Antibody Fv designs against a Simiduia DUF2835 protein

Target, the DUF2835 domain-containing protein from Simiduia: MASVVVDLQIGPEALKTLYRGGAPVVVARALDGRRIRFPASHLRPYISAHGVAGRFCLEFDHNFRLTRFYPVDPQSHP

Starting Fv, numbered sequentially along each chain: VH: EVQLQQSGAEVVRSGASVKLSCTASGFSITNFIMHWVKQRPEKGLEWIGWIDNGGNTNYVPKFQGKATMTADTSSNTAYLQLSSLTSEDTAVYYCNAQPRYISLGFLYWGQGTLVTVSA VL: DIVMTQSQKFMSTSVGDRVSITCKASQNVDNDVAWYQQKPGQSPKLMIYSASRRYTGVPDRFTGSGSGTDFTLTISNMQSEDLADYFCQQDNQDTATFGAGTKLELK

Modelled complex:
């Protein structure tokens, strides 16, 4: 099991463009430098009028499948 | 145990086509991007392209029209077809797998398939 | 096209030496660089990814460094089993390219 932490800052216009795709994917750089991709559907609970902003943890199983996506304290660092 | 098992060595005539297979065990290719790499003797590794779990492909320009990648998720197998073979196509061909959602380079490699193109 | 250049094709070394293999990208690739080890008759094996992260089971004597365009694989306390070809690779823009390789040989 592996986890990575990302800081996301996606404005409302960028978010609209992202969701125009059939199966939109977010590409982000984790705090530890690794590049990650994840389905944009995971963002839905965190969308506001200002888009999506915050620090998030992603957890993967031993087959590299994303199993959890959740917000974390901006001062935390795993 | 994780493994990519490639099909056996091929000796084929110039001008013919060949289709190579790469079967995964211990993981599902749907969680990976599958890549193919060509290596000639005393030459480096030459990336051919990738295929994702939706059947989308990306090829290096020199391999457009030369190589065709396909995948069958039900058999957990990726394929590379090479057409209009010439002596320049004689090489070992590797399949490899890269995790789809987190970048770890080319994590798993097959054992390679030697293709020899005869006149 | 992004070209990865390994300027040394061969390096002579001895057991116990510190060896540094360099790789230069033709444009910025951030830290999207991996290093592979290949021994005769074998497929390549992933050693380093994201420029500096060791893959599971890779000995601590292997260290990756660099970002942007200049990258280095360093082997401290070189062992006889480390004699191999080493390839750098970028995968920054949905493409991949490999360096031409550096072969480590005994003096």

All structures and changes in binding described here were predicted by computation, and none was observed experimentally.

The first design changed heavy-chain Ile33 to Pro and was less likely to bind than the starting Fv, by the model. Neither residue made steady contact with the target, so the effect was probably indirect, perhaps through the shape of CDR-H1. Neighboring heavy-chain Phe32 lost target Phe64, and light-chain Arg53 lost its salt bridge to target Asp32, although heavy-chain Tyr101 reached target Arg65 and Leu66. The starting Fv remained the current lead.

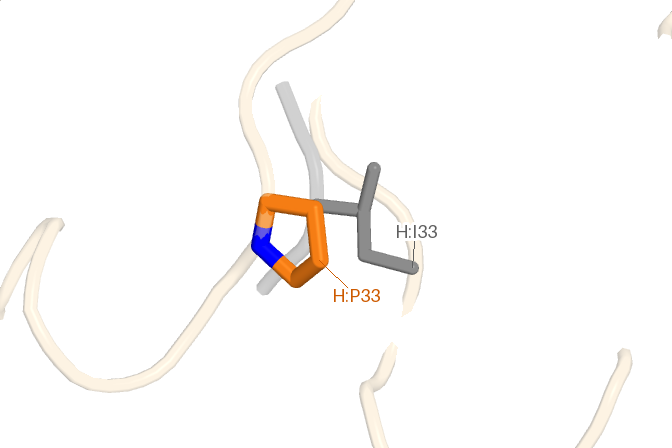
Heavy-chain Ile33 to Pro, with the old binder overlaid on the new pose and no target residue near enough to draw; close-ups show old side chains in gray, new ones in orange and target residues in blue. Throughout, dashed lines are the polar contacts of just the one model drawn; some don't hold up in repeat predictions, and the text doesn't count them.

Heavy-chain Tyr101 to Phe, light-chain Arg53 to Asn and light-chain Asp94 to Trp together lowered the predicted likelihood of binding. Tyr101 had formed a backbone hydrogen bond with target Arg37 and rested against Arg37, Pro39 and Phe60. Arg53 had paired with target Asp32, while Asp94 only grazed target Arg37. The model could not place this design reliably, leaving the cause unresolved, and it was dropped.

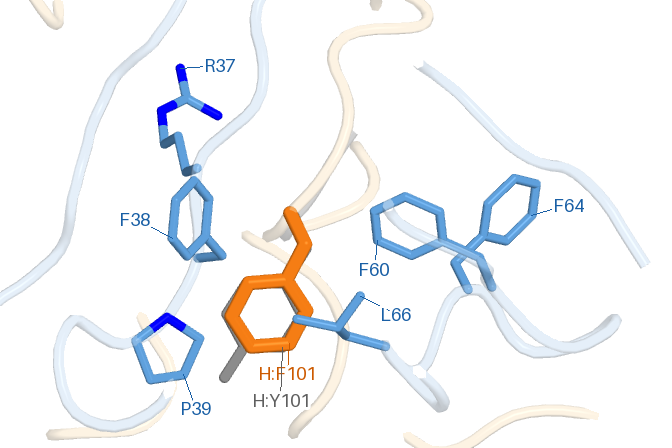
Heavy-chain Tyr101 to Phe, with target Arg37, Pro39 and Phe60 among the residues drawn.

With light-chain Tyr49 to Ile, the design was about as likely to bind, by the model. Both side chains lay against target Arg34 from this framework position, suggesting that nonpolar bulk served as well as an aromatic ring. Heavy-chain Ser28 and Asn31 picked up contacts with target Asn63, without evident benefit. Tyr49 stayed.

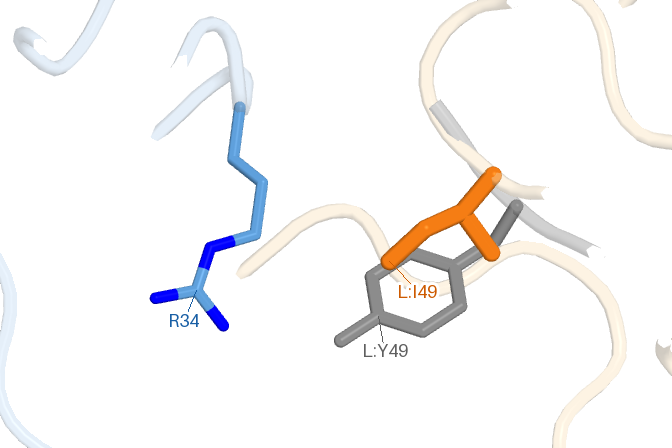
Light-chain Tyr49 to Ile beside target Arg34.

The next design combined heavy-chain Ser103 to Asn with light-chain Asp30 to Gln and Asn92 to Phe, and the model found it more likely to bind. Asn103, in CDR-H3, kept serine's backbone hydrogen bond and packing with target Arg35. Gln30 replaced a salt bridge to target Arg29 with a hydrogen bond, and Phe92 only brushed target Arg35. These contacts did not explain the gain, and no mutation could be credited alone. All three entered the current lead.

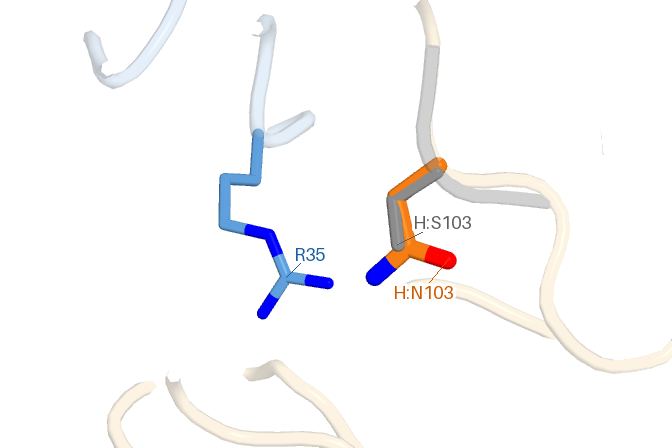
Heavy-chain Ser103 to Asn beside target Arg35.

Changing heavy-chain Tyr101 to Phe and Ile102 to Phe made binding less likely in the model. Phe101 kept the backbone bond to target Arg37 but lost Phe60. Phe102 retained isoleucine's contacts with target Arg34, Ile36 and Phe60 and extended to Ala2, Val4 and Phe64, while light-chain Tyr49 lost target Arg34. The larger ring may have displaced its neighbors, though the two mutations were not separated. Neither was kept.

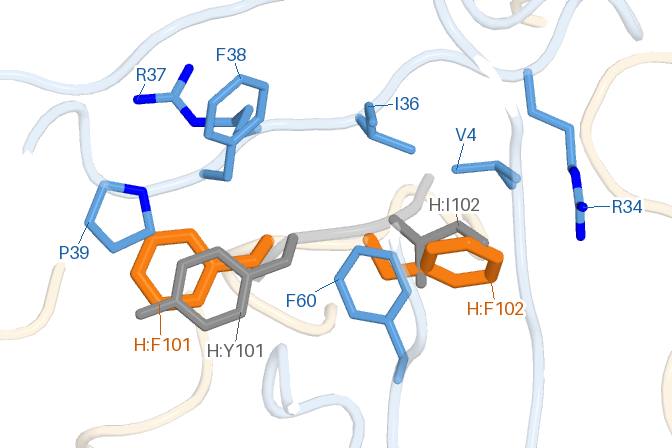
Heavy-chain Tyr101 to Phe and Ile102 to Phe, with target Val4, Arg34, Ile36, Arg37 and Phe60.

A design carrying heavy-chain Pro99 to Asp, Tyr101 to Val and Asn103 to Ser was far less likely to bind, by the model, and was discarded. No dependable pose emerged. Pro99 had sat against target Phe64, where a charged aspartate would plausibly fit poorly, and valine offered less surface than tyrosine for target Phe38, Pro39 and Phe60. Ser103 restored the starting residue opposite target Arg35.

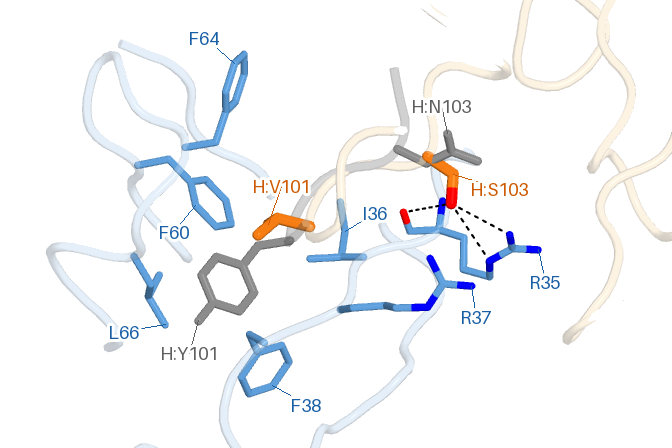
Heavy-chain Tyr101 to Val and Asn103 to Ser, with target Arg35, Arg37, Phe38 and Phe60.

Heavy-chain Phe32 to Arg with light-chain Asp91 to Ser sharply reduced the modelled likelihood of binding. Phe32 had leaned on target Phe64, and Asp91 had made a backbone hydrogen bond to target Arg35. The new pose was too uncertain to read, but putting a charge beside Phe64 and removing an acid near Arg35 could each have hurt. The current lead stood.

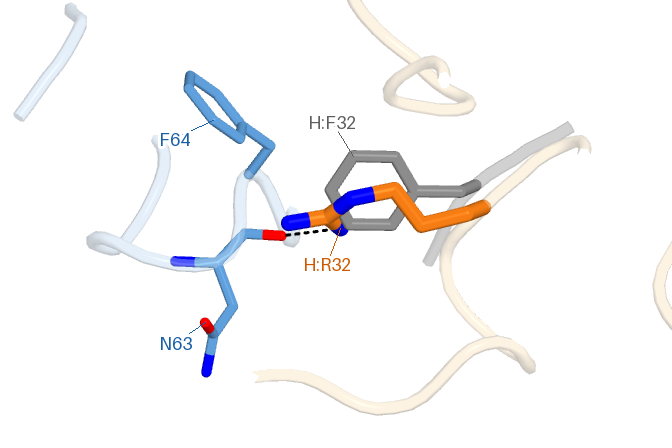
Heavy-chain Phe32 to Arg near target Asn63 and Phe64.

When heavy-chain Tyr101 to Val was joined by light-chain Asn31 to Tyr and Arg53 to Thr, the design was predicted to be less likely to bind. Val101 preserved the backbone bond to target Arg37 but packed only against Phe60. Tyr31 lost asparagine's hydrogen bonds to target Arg29 and the Gly33 backbone, and Thr53 gave up target Asp32 and Arg34. Light-chain Ser50 met target Arg34, apparently too little compensation, and the mutations were left behind.

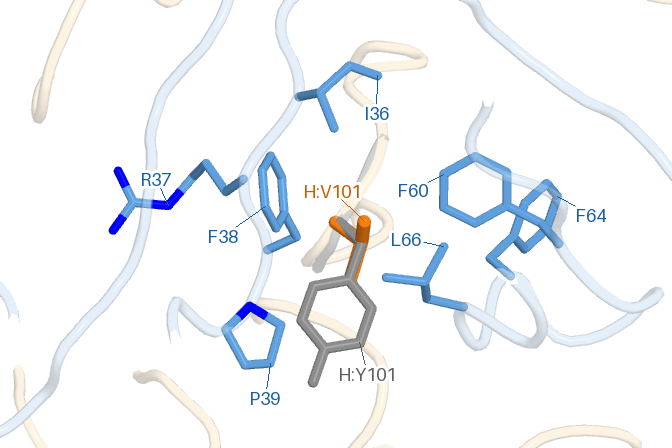
Heavy-chain Tyr101 to Val, with target Arg37, Phe38, Pro39 and Phe60.

Three light-chain mutations, Asp32 to Trp, Tyr49 to Met and Arg53 to Met, left the Fv far less likely to bind, by the model, and were rejected. Asp32 had formed salt bridges with target Arg29 and Arg35, which tryptophan could not do. Tyr49 and Arg53 had flanked target Arg34, with Arg53 also pairing with target Asp32. Lost charge pairing was a plausible cause, though no trustworthy pose was available to support it.

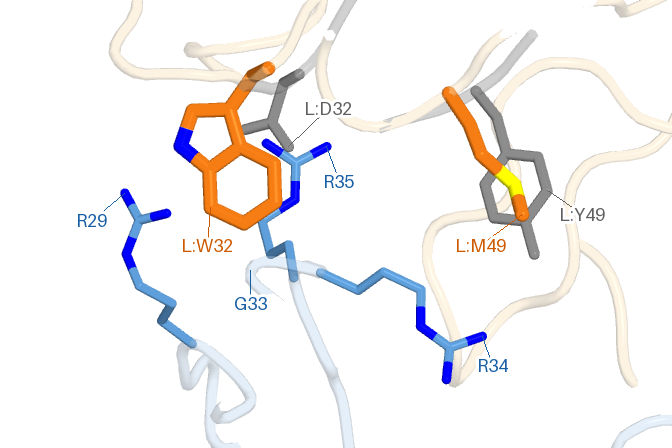
Light-chain Asp32 to Trp and Tyr49 to Met, with target Arg29, Gly33, Arg34 and Arg35.

For heavy-chain Arg100 to Pro, the model gave a lower likelihood of binding. Either residue only skimmed target Arg37, but nearby heavy-chain Ile102 lost target Arg34. Proline restricts backbone geometry and may have shifted the stretch of CDR-H3 that ran along the target strand. Arg100 was retained.

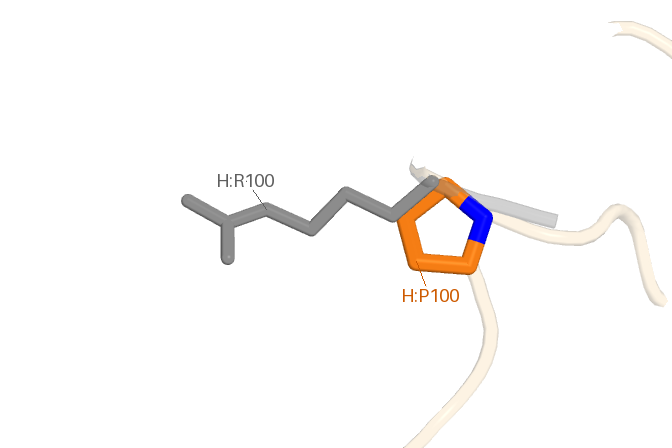
Heavy-chain Arg100 to Pro, with no target residue close enough to draw.

Heavy-chain Phe27 to Tyr and Asn103 to Gly, together with light-chain Arg53 to Trp, left the predicted likelihood of binding essentially unchanged. Tyr27 turned a marginal contact into a hydrogen bond with target Asn63 and packing against Asn63 and Arg65. Trp53 lay against target Asp32 and Arg34 without the salt bridge. Gly103 lost the backbone bond to target Arg35, and the bond to target Arg37 passed from heavy-chain Tyr101 to Ile102, suggesting that the loop had slid. Gains and losses may have cancelled, and the current lead was kept.

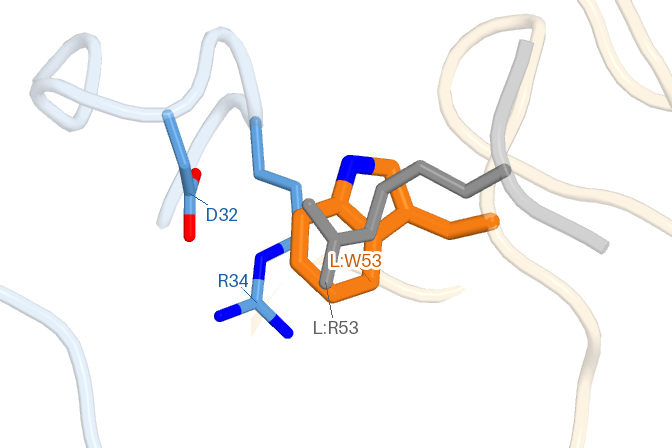
Light-chain Arg53 to Trp beside target Asp32 and Arg34.

After light-chain Asp32 to Asn and Gln93 to Arg, binding was far less likely by the model, and neither mutation went forward. The pose was unreliable. Asparagine has nearly the shape of aspartate but lacks the charge that had held target Arg29 and Arg35, and Arg93 added positive charge where glutamine had grazed target Arg35. Both changes probably suited this basic surface poorly.

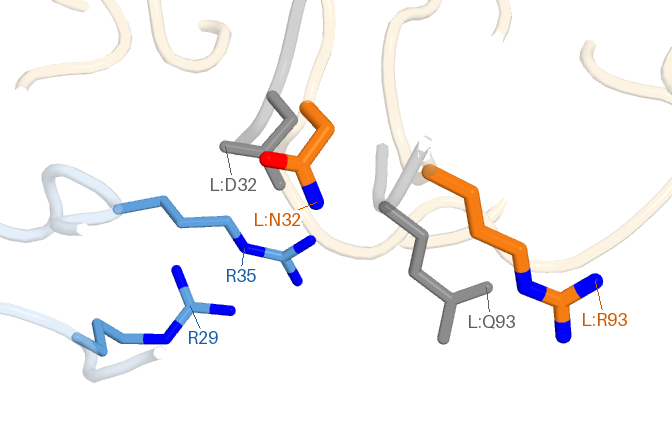
Light-chain Asp32 to Asn and Gln93 to Arg, with target Arg29 and Arg35.

Pairing heavy-chain Leu104 to Tyr with light-chain Tyr55 to Arg raised the modelled likelihood of binding. Tyr104 kept leucine's contact with target Phe64 and added a hydrogen bond to Arg34, a natural fit for a ring with a polar tip. Light-chain position 55 had no stable target contact before or after. Light-chain Gln93 also gained a backbone hydrogen bond to target Arg37, and heavy-chain Tyr101 and Ile102 reached target Leu66 and Val4, respectively. Tyr104 was the more direct explanation, but was not tested alone. Both mutations joined the current lead.

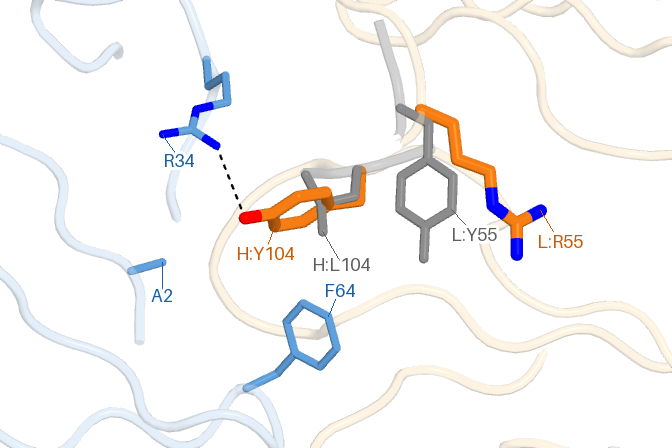
Heavy-chain Leu104 to Tyr and light-chain Tyr55 to Arg, with target Ala2, Arg34 and Phe64.

Heavy-chain Tyr101 to Arg, on its own, gave a design more likely to bind, by the model, and it became the current lead. Arginine kept the backbone bond to target Arg37 and still lay against Pro39 and Phe60, as its long aliphatic stem would allow, but relinquished Phe38 and Leu66. Heavy-chain Ile102 lost target Val4, and light-chain Asp94 lost a salt bridge to target Arg37. The contacts did not account for the improvement.

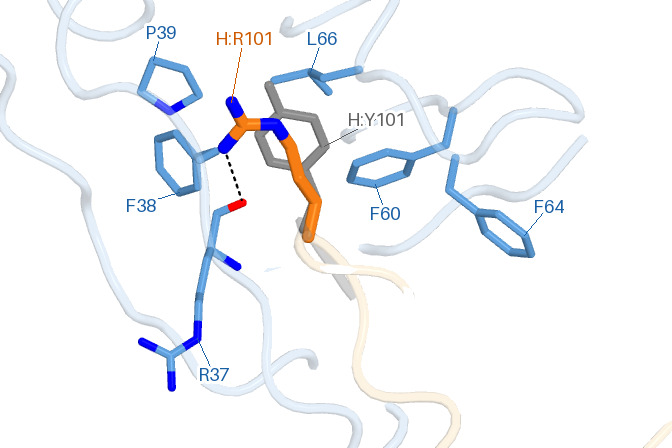
Heavy-chain Tyr101 to Arg, with target Arg37, Phe38, Pro39, Phe60 and Leu66.

With heavy-chain Arg101 to Tyr and light-chain Asp94 to Glu, the predicted likelihood of binding fell. Tyr101 recovered target Phe38 and Leu66, and Glu94 formed a salt bridge to target Arg37 where aspartate had no steady contact. However, heavy-chain Ile102 lost target Ile36, light-chain Tyr49 lost target Arg34, and light-chain Gln93 lost its bond to target Arg37. The result fitted a preference for Arg101, and the current lead held.

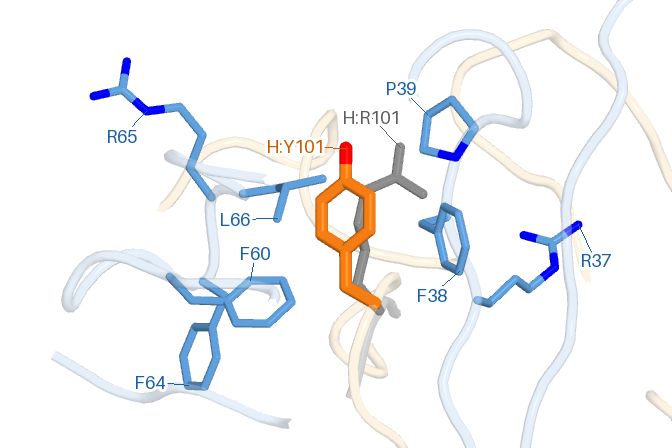
Heavy-chain Arg101 to Tyr, with target Arg37, Phe38, Pro39, Phe60 and Leu66.

Heavy-chain Asn31 to Lys and Arg101 to Tyr, with light-chain Gln93 to Lys, made the design far less likely to bind in the model. Asn31 had hydrogen-bonded to the target Asn63 backbone and rested against Arg65, whereas Lys31 brought a like charge close to Arg65. Lys93 lost the backbone bond to target Arg37 and sat loosely near Arg35 and Arg37. Tyr101 regained target Phe38. Repulsion from the lysines probably compounded the loss of Arg101, and none of these mutations was adopted.

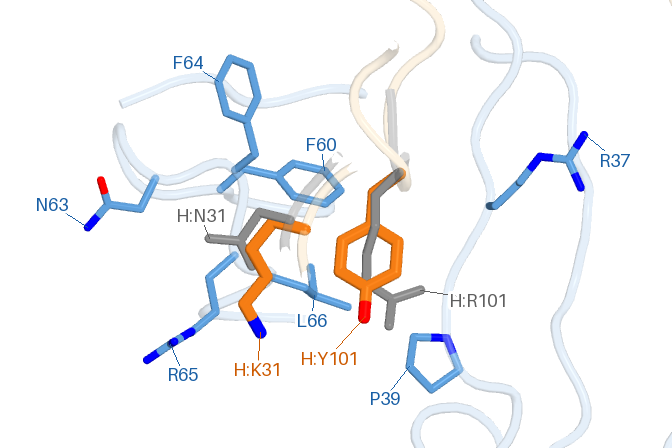
Heavy-chain Arg101 to Tyr and Asn31 to Lys, with target Arg37, Phe60, Asn63 and Arg65.

The best design overall carried heavy-chain Tyr101 to Arg, Ser103 to Asn and Leu104 to Tyr, and light-chain Asp30 to Gln, Asn92 to Phe and Tyr55 to Arg. By the model it was far more likely to bind than the starting Fv, with moderate confidence in its interface.

Its sequence was: VH: EVQLQQSGAEVVRSGASVKLSCTASGFSITNFIMHWVKQRPEKGLEWIGWIDNGGNTNYVPKFQGKATMTADTSSNTAYLQLSSLTSEDTAVYYCNAQPRRINYGFLYWGQGTLVTVSA VL: DIVMTQSQKFMSTSVGDRVSITCKASQNVQNDVAWYQQKPGQSPKLMIYSASRRRTGVPDRFTGSGSGTDFTLTISNMQSEDLADYFCQQDFQDTATFGAGTKLELK

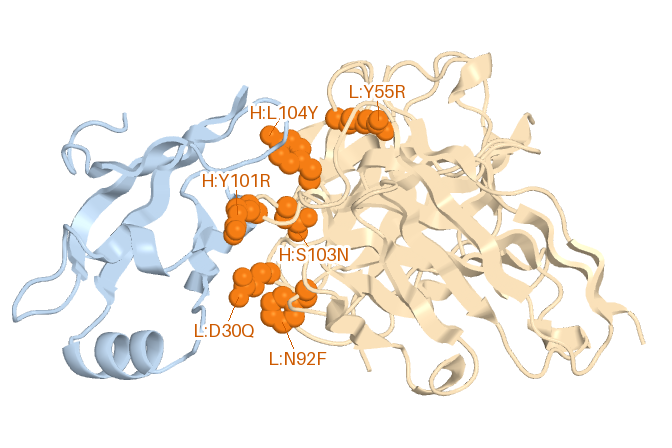
The whole final complex, with the target in pale blue, the binder in pale orange and side chains that differ from the start as orange spheres.

The predictions favored a CDR-H3 paired backbone to backbone with target Arg35 and Arg37, through heavy-chain Asn103 and Arg101. Arginine outperformed tyrosine at position 101, and heavy-chain Ile102 supplied compact nonpolar bulk against target Ile36 and Phe60. Target Phe64 was best served by hydrophobic or aromatic partners at heavy-chain positions 32, 99, 104 and 107, with Tyr104 also bonding to target Arg34. Target Arg29 and Arg35 appeared to want an acid at light-chain position 32, supported by polar Gln30, Asn31 and Asp91. Light-chain position 49 accepted tyrosine or isoleucine against target Arg34.

The predictions argued against proline at heavy-chain positions 33 and 100. Less directly, since these mutations came in groups, they disfavored charges beside target Phe64, loss of light-chain Asp32, and positive side chains at heavy-chain position 31 or light-chain position 93, near the target's arginines. Added contacts alone did not reliably raise the predicted likelihood of binding.